# Fitting a nanobody to an SGNH/GDSL hydrolase

A phenylalanine, with its flat, nonpolar ring, sits in one of the helices of this target, an SGNH/GDSL hydrolase family protein from Enterobacterales. The binder is a nanobody (VHH). None of these designs has been made or tested; all structures and binding effects are predictions.

Target sequence: MIISLGTNDFVQYGSDEWLKYYSLVFQFIAEIQSENPLATIVWISPPHLKNPEHERYLIHTRHIIKHSAMLLNIHYLDINQPHILGTQWQSVIHNETVRTDDGIHITRKGGVRVIREVVKILNGQD

Starting nanobody: EVQLVESGGGLVQAGGSLRLSCVASGIILRTNAIAWYRQPPGNERDWVATIYQGRKLYADSVKGRFTVSRDNAKNTLYLQMNSLEPEDTATYYCWDIQNNIWGQGTLVTVSS

Numbering runs sequentially along each chain and follows no antibody scheme. Every mutation is in the nanobody, whose variable loops are CDR1, CDR2 and CDR3. Each variant is built from and compared with the baseline, the best design so far.

## Tyr52Ala and Ile97Leu

Problem: The starting design has no reliable pose, so the partners of Tyr52 in CDR2 and Ile97 in CDR3 are unknown. How do Tyr52Ala and Ile97Leu together affect the predicted favourability of binding?

Solution: It goes down, and the baseline stays. The pose remains uncertain, and the effects of removing a ring and shifting a branch cannot be separated.

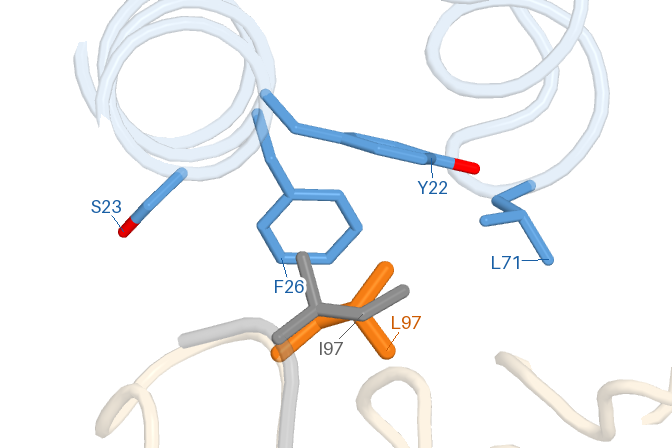
Ile97Leu is shown with the old side chain in gray, the new one in orange, and target Tyr22, Ser23, Phe26 and Leu71 in blue. Each close-up shows one of several predicted models, with close polar atoms joined by dashes; the description keeps to bonds found in a majority of the models.

## Tyr52Lys

Problem: Tyr52, its contacts still unknown, becomes a flexible, positively charged lysine. Would this variant be expected to outcompete the baseline?

Solution: Plausibly not; they look evenly matched, and tyrosine stays. Neither has a dependable pose from which to infer a reason.

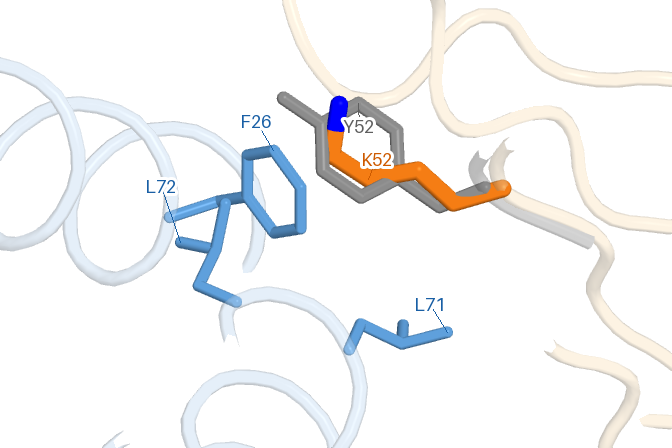
Tyr52Lys is shown with target Phe26, Leu71 and Leu72.

## Thr31Asn and Arg55Asn

Problem: Thr31 in CDR1 and Arg55 in CDR2, neither with known partners, both become asparagine. Does the variant lose or gain predicted affinity?

Solution: It gains affinity in the model and becomes the baseline. A pose emerges in which Asn55 rests against target Leu71 and hydrogen-bonds to that residue's backbone and to target Asn73. Asn31 makes no consistent contact. This suggests that a short, neutral amide suits position 55, although neither mutation is tried alone.

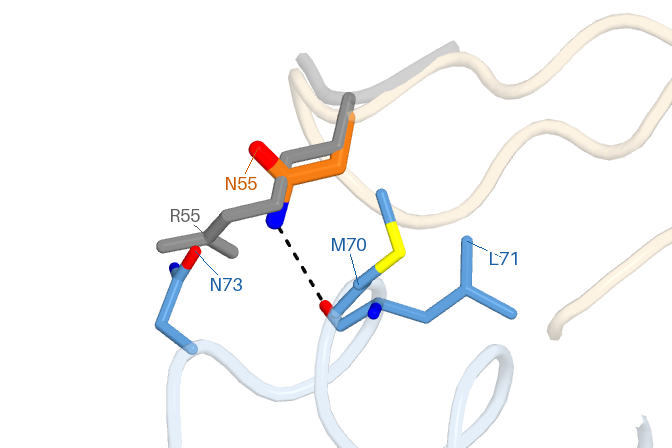
Arg55Asn is shown with target Met70, Leu71 and Asn73.

## Leu57Met and Asn100Tyr

Problem: Leu57 in CDR2 lies against target His67, Met70 and Leu71, while Asn100 in CDR3 only grazes target Leu19 and Ser23. How do Leu57Met and Asn100Tyr affect the computed favourability of binding?

Solution: It is essentially unaffected, and neither is kept. Met57 retains the same partners, while Tyr100 meets target Leu19 and Lys20 and hydrogen-bonds to the backbone of target Asp16. Nanobody Arg45 gains a salt bridge to Asp16 and contacts with target Gly14 and Leu19, but nanobody Trp47 and Trp102 lose touch with target His63 and Leu19, respectively. Gains and losses may cancel.

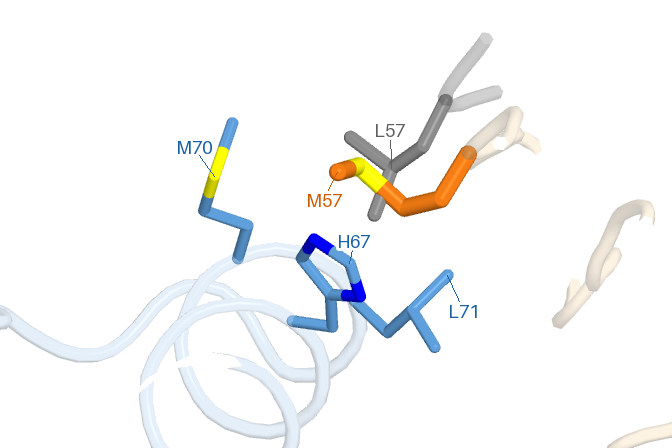
Leu57Met is shown with target His67, Met70 and Leu71.

## Ile97Gly

Problem: Ile97 leans on target Tyr22, and its backbone hydrogen-bonds to target Ser23. Would a glycine variant outcompete the baseline?

Solution: No, it is predicted to lose by a wide margin, and its pose is uncertain. Glycine removes the nonpolar side chain and probably loosens CDR3 as well. Isoleucine stays.

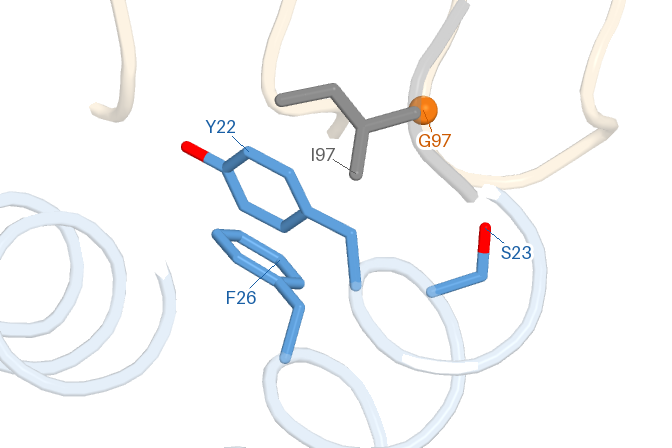
Ile97Gly is laid onto the baseline's pose beside target Tyr22, Ser23 and Phe26.

## Asn100Gln

Problem: Asn100 only brushes target Leu19 and Ser23. Glutamine carries the same amide on a chain one carbon longer. Does Asn100Gln lose or gain affinity?

Solution: It gains predicted affinity and is carried forward. Gln100 settles against target Lys20 and Ser23, and the backbone of nanobody Gln98 gains a hydrogen bond to that serine. The extra reach probably helps close a gap.

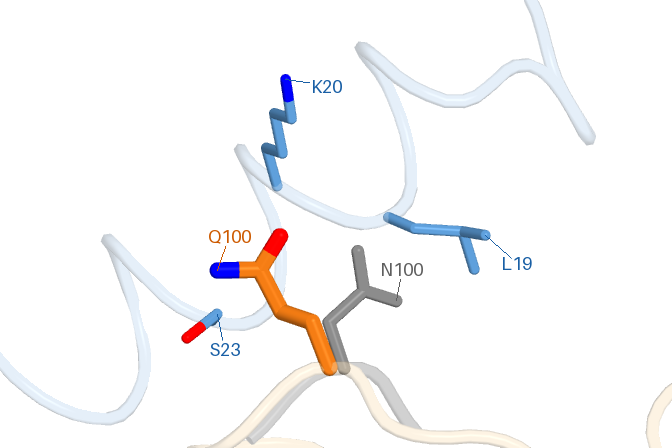
Asn100Gln is shown with target Leu19, Lys20 and Ser23.

## Leu57Arg

Problem: Leu57 covers target His67, Met70 and Leu71. How does arginine here affect the predicted favourability of binding?

Solution: It goes down sharply, so the baseline stands. No reliable pose remains. A long, charged side chain is probably costly to bury against this largely nonpolar patch.

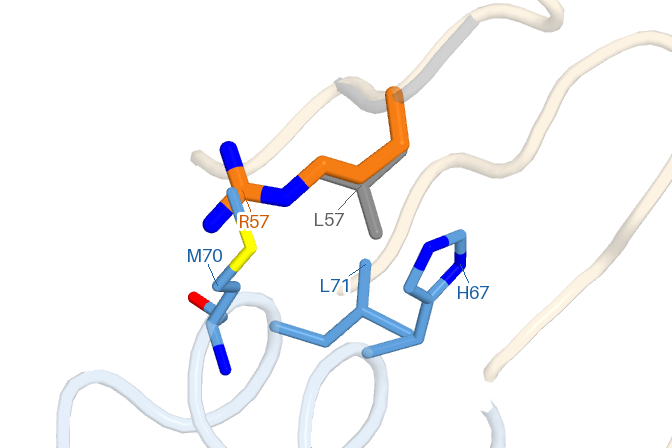
Leu57Arg is laid onto the baseline's pose beside target His67, Met70 and Leu71.

## Leu57Met

Problem: Leu57, against target His67, Met70 and Leu71, now becomes methionine with no accompanying mutation. Would this variant outcompete the baseline?

Solution: No, it is expected to lose, and leucine stays. Methionine touches the same residues, so the contacts do not explain the loss. Its flexible, unbranched chain may cost more to hold in place.

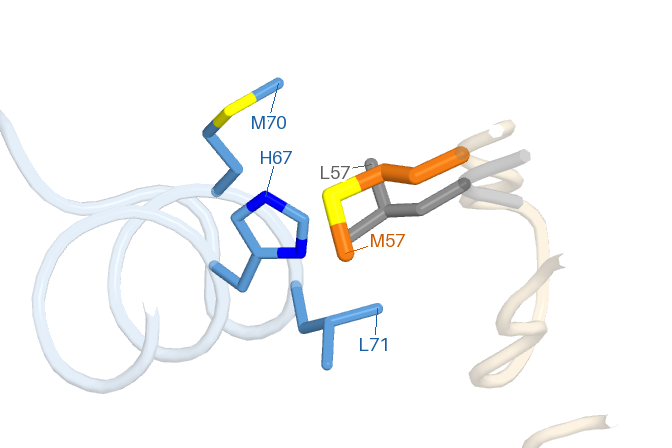
Leu57Met is shown with target His67, Met70 and Leu71.

## Leu57Arg and Ile97Phe

Problem: Leu57 contacts target His67, Met70 and Leu71. Ile97 now touches target Tyr22 and Phe26 and keeps its backbone bond to target Ser23. Does combining Leu57Arg with Ile97Phe lose or gain affinity?

Solution: It loses a great deal of predicted affinity, and neither mutation is kept. The model cannot place the nanobody reliably. Leu57Arg alone already does comparable harm, so little can be concluded about phenylalanine at position 97.

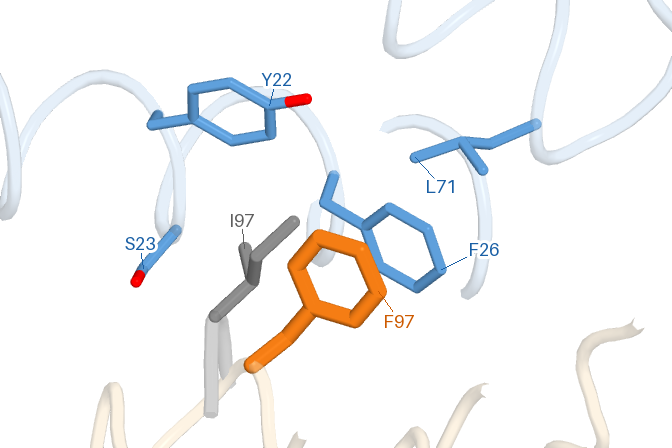
Ile97Phe is shown with target Tyr22, Ser23, Phe26 and Leu71.

## Leu57His

Problem: Histidine replaces Leu57, which sits against target His67, Met70 and Leu71. What happens to the modelled favourability of binding?

Solution: It falls steeply, leaving the baseline unchanged. The pose becomes uncertain. A flat, polar ring is probably a poor substitute for branched hydrocarbon on this surface.

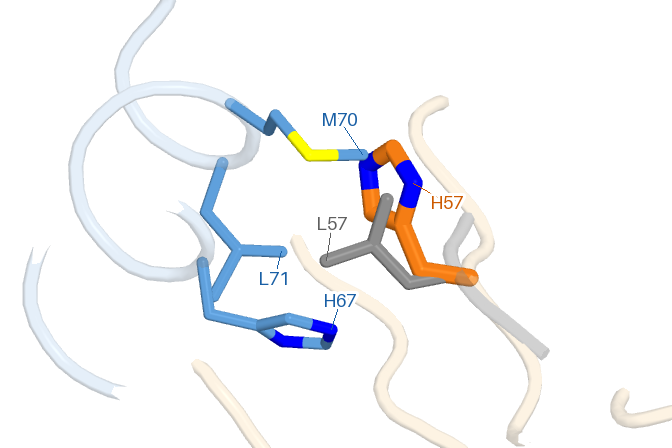
Leu57His is shown with target His67, Met70 and Leu71.

## Asn55Ser

Problem: Asn55 touches target Leu71 and hydrogen-bonds to its backbone and to target Asn73. Would a serine variant outcompete the baseline?

Solution: No, the prediction is that it would lose, so asparagine stays. Ser55 preserves the interactions with Leu71 but drops the bond to Asn73. The shorter hydroxyl side chain apparently cannot bridge both partners as the amide does.

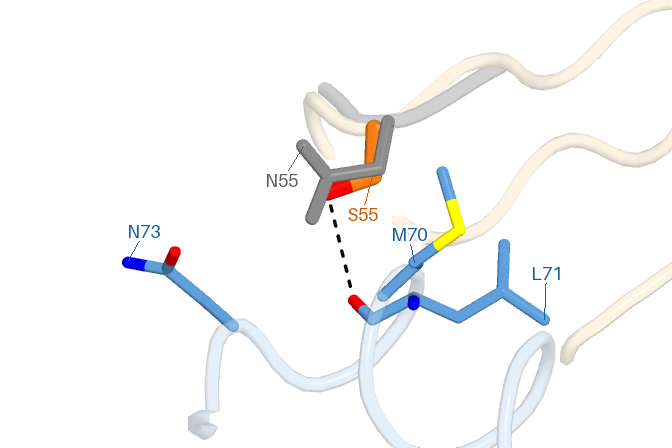
Asn55Ser is shown with target Met70, Leu71 and Asn73.

## Ala33Ser

Problem: Ala33 in CDR1 rests on target Phe26. Serine adds a hydroxyl to this small side chain. Does Ala33Ser lose or gain affinity?

Solution: It loses predicted affinity heavily and is discarded. Ser33 still touches Phe26, while target Ser23 gains a contact with nanobody Ile97 and loses its bond to the backbone of nanobody Gln98. These shifts hardly explain so large a loss. One possibility is that the hydroxyl gives up its water without finding a new hydrogen-bond partner.

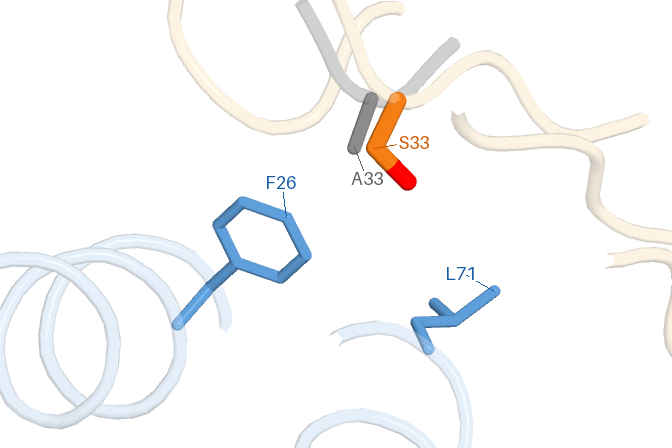
Ala33Ser is shown with target Phe26 and Leu71.

## Leu57Pro

Problem: Leu57 spans target His67, Met70 and Leu71. How does proline in its place affect the computed favourability of binding?

Solution: It drops greatly, and leucine is retained. No dependable pose is found. Although nonpolar, proline has less reach, lacks a backbone NH and restricts the chain, any of which could spoil the fit of CDR2.

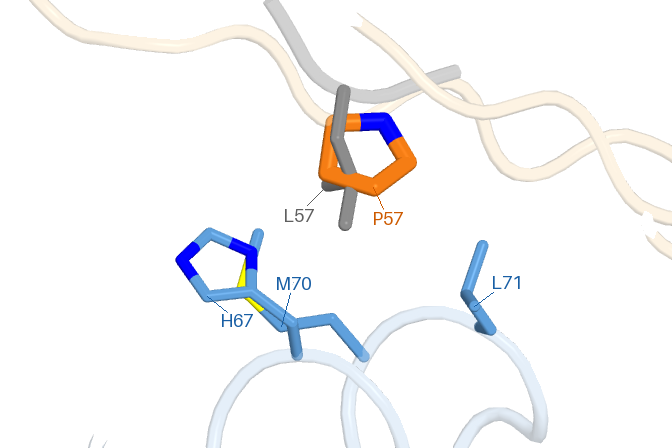
Leu57Pro is shown with target His67, Met70 and Leu71.

## Leu57Ile

Problem: Leu57, still against target His67, Met70 and Leu71, becomes its isomer isoleucine. Would this variant outcompete the baseline?

Solution: Plausibly not; they look evenly matched in the model, and the baseline stays. Ile57 keeps the same partners. Elsewhere, nanobody Ile97 gains contact with target Ser23, and nanobody Gln98 loses its backbone bond to it. A branched hydrocarbon of this size seems to be what position 57 needs.

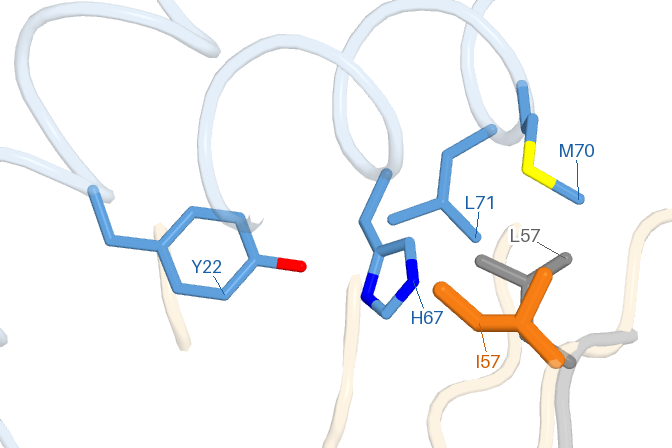
Leu57Ile is shown with target Tyr22, His67, Met70 and Leu71.

## Gln100Glu

Problem: Gln100 lies against target Lys20 and Ser23. Glutamate has a similar shape but a negative charge. Does Gln100Glu lose or gain affinity?

Solution: It gains predicted affinity and becomes the baseline. Glu100 touches and hydrogen-bonds to Ser23. In the nanobody framework, Tyr37 gains a hydrogen bond to target Trp18 and contact with target Leu19, and Arg45 bonds to the backbone of target Gly14. Nanobody Trp95 loses contact with target Tyr22, and nanobody Gln98 loses its backbone bond to Ser23.

The carboxylate may be a better acceptor for the serine, and the framework contacts may also help. No salt bridge to Lys20 appears.

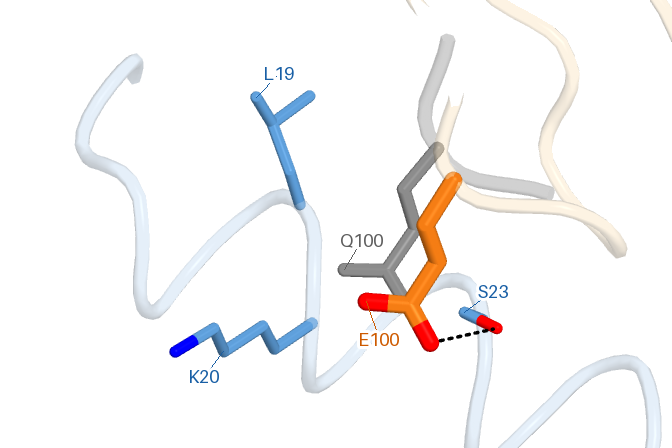
Gln100Glu is shown with target Leu19, Lys20 and Ser23.

## Ile97His

Problem: Ile97 now nestles among target Tyr22, Ser23 and Phe26, with its backbone bonded to Ser23. How does histidine here affect the predicted favourability of binding?

Solution: It goes down sharply, so isoleucine stays. His97 keeps the Tyr22 contact and the backbone bond but no longer fits against Ser23 or Phe26. Nanobody Tyr37 loses its bond to target Trp18, and nanobody Arg45 loses its bond to target Gly14 and its salt bridge to target Asp16. A poor local fit seems to unsettle the wider interface.

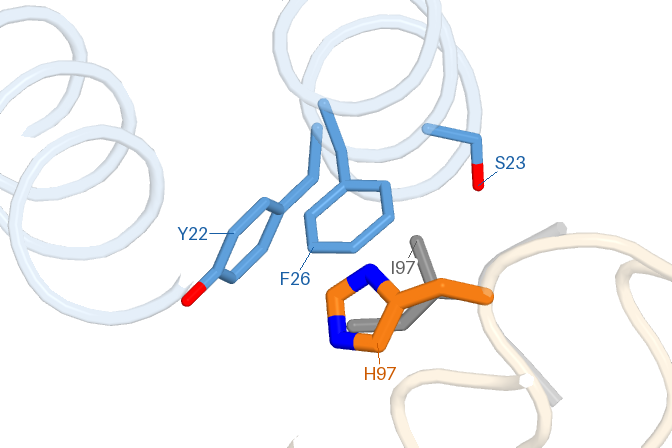
Ile97His is shown with target Tyr22, Ser23 and Phe26.

## Ile97Ser

Problem: Ile97, in contact with target Tyr22, Ser23 and Phe26, becomes a small, polar serine. Does the variant lose or gain affinity?

Solution: It suffers a large loss of predicted affinity and is not kept. Its pose is unresolved. As with glycine and histidine, the likely cause is the loss of a well-fitting hydrocarbon against the target's aromatic rings.

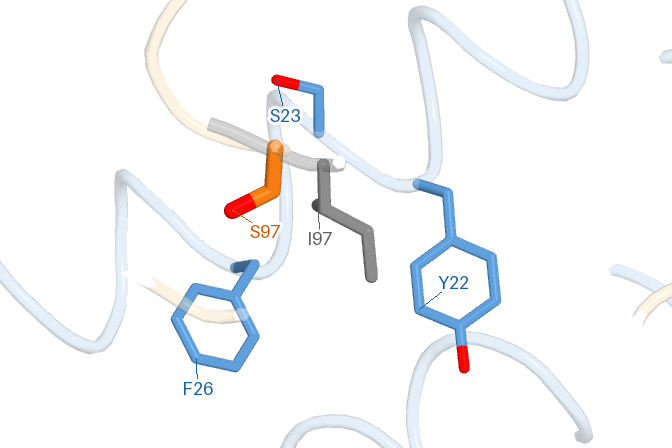
Ile97Ser is shown with target Tyr22, Ser23 and Phe26.

## What this target wants

The best design carries Thr31Asn, Arg55Asn and Asn100Glu, the last reached by way of glutamine. It is predicted to bind far better than the start, with moderate confidence in the modelled interface.

Final nanobody: EVQLVESGGGLVQAGGSLRLSCVASGIILRNNAIAWYRQPPGNERDWVATIYQGNKLYADSVKGRFTVSRDNAKNTLYLQMNSLEPEDTATYYCWDIQNEIWGQGTLVTVSS

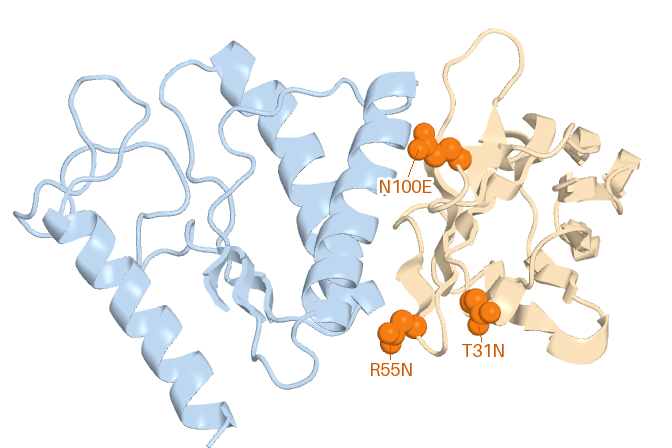
The final complex is shown with the target in pale blue, the nanobody in pale orange, and side chains that differ from the start as orange spheres.

The predictions favour a closely fitted nonpolar core. That means alanine at nanobody position 33 against target Phe26, isoleucine at 97 against target Tyr22 and Phe26, and leucine or isoleucine at 57 against target His67, Met70 and Leu71. Nanobody Tyr52 adjoins target Phe26, Leu71 and Leu72, although its value in this pose is untested.

Around that core, they favour polar side chains with enough reach: asparagine at 55 for target Asn73 and the Leu71 backbone, and glutamate at 100 for target Ser23. The unmutated framework also takes part, with Tyr37, Arg45 and Trp102 around target Leu19, and Asp46 and Trp47 bonding to target Tyr13.

The predictions argue against serine at 33 or 55, against glycine, serine or histidine at 97, and against arginine, histidine, proline or, less severely, methionine at 57.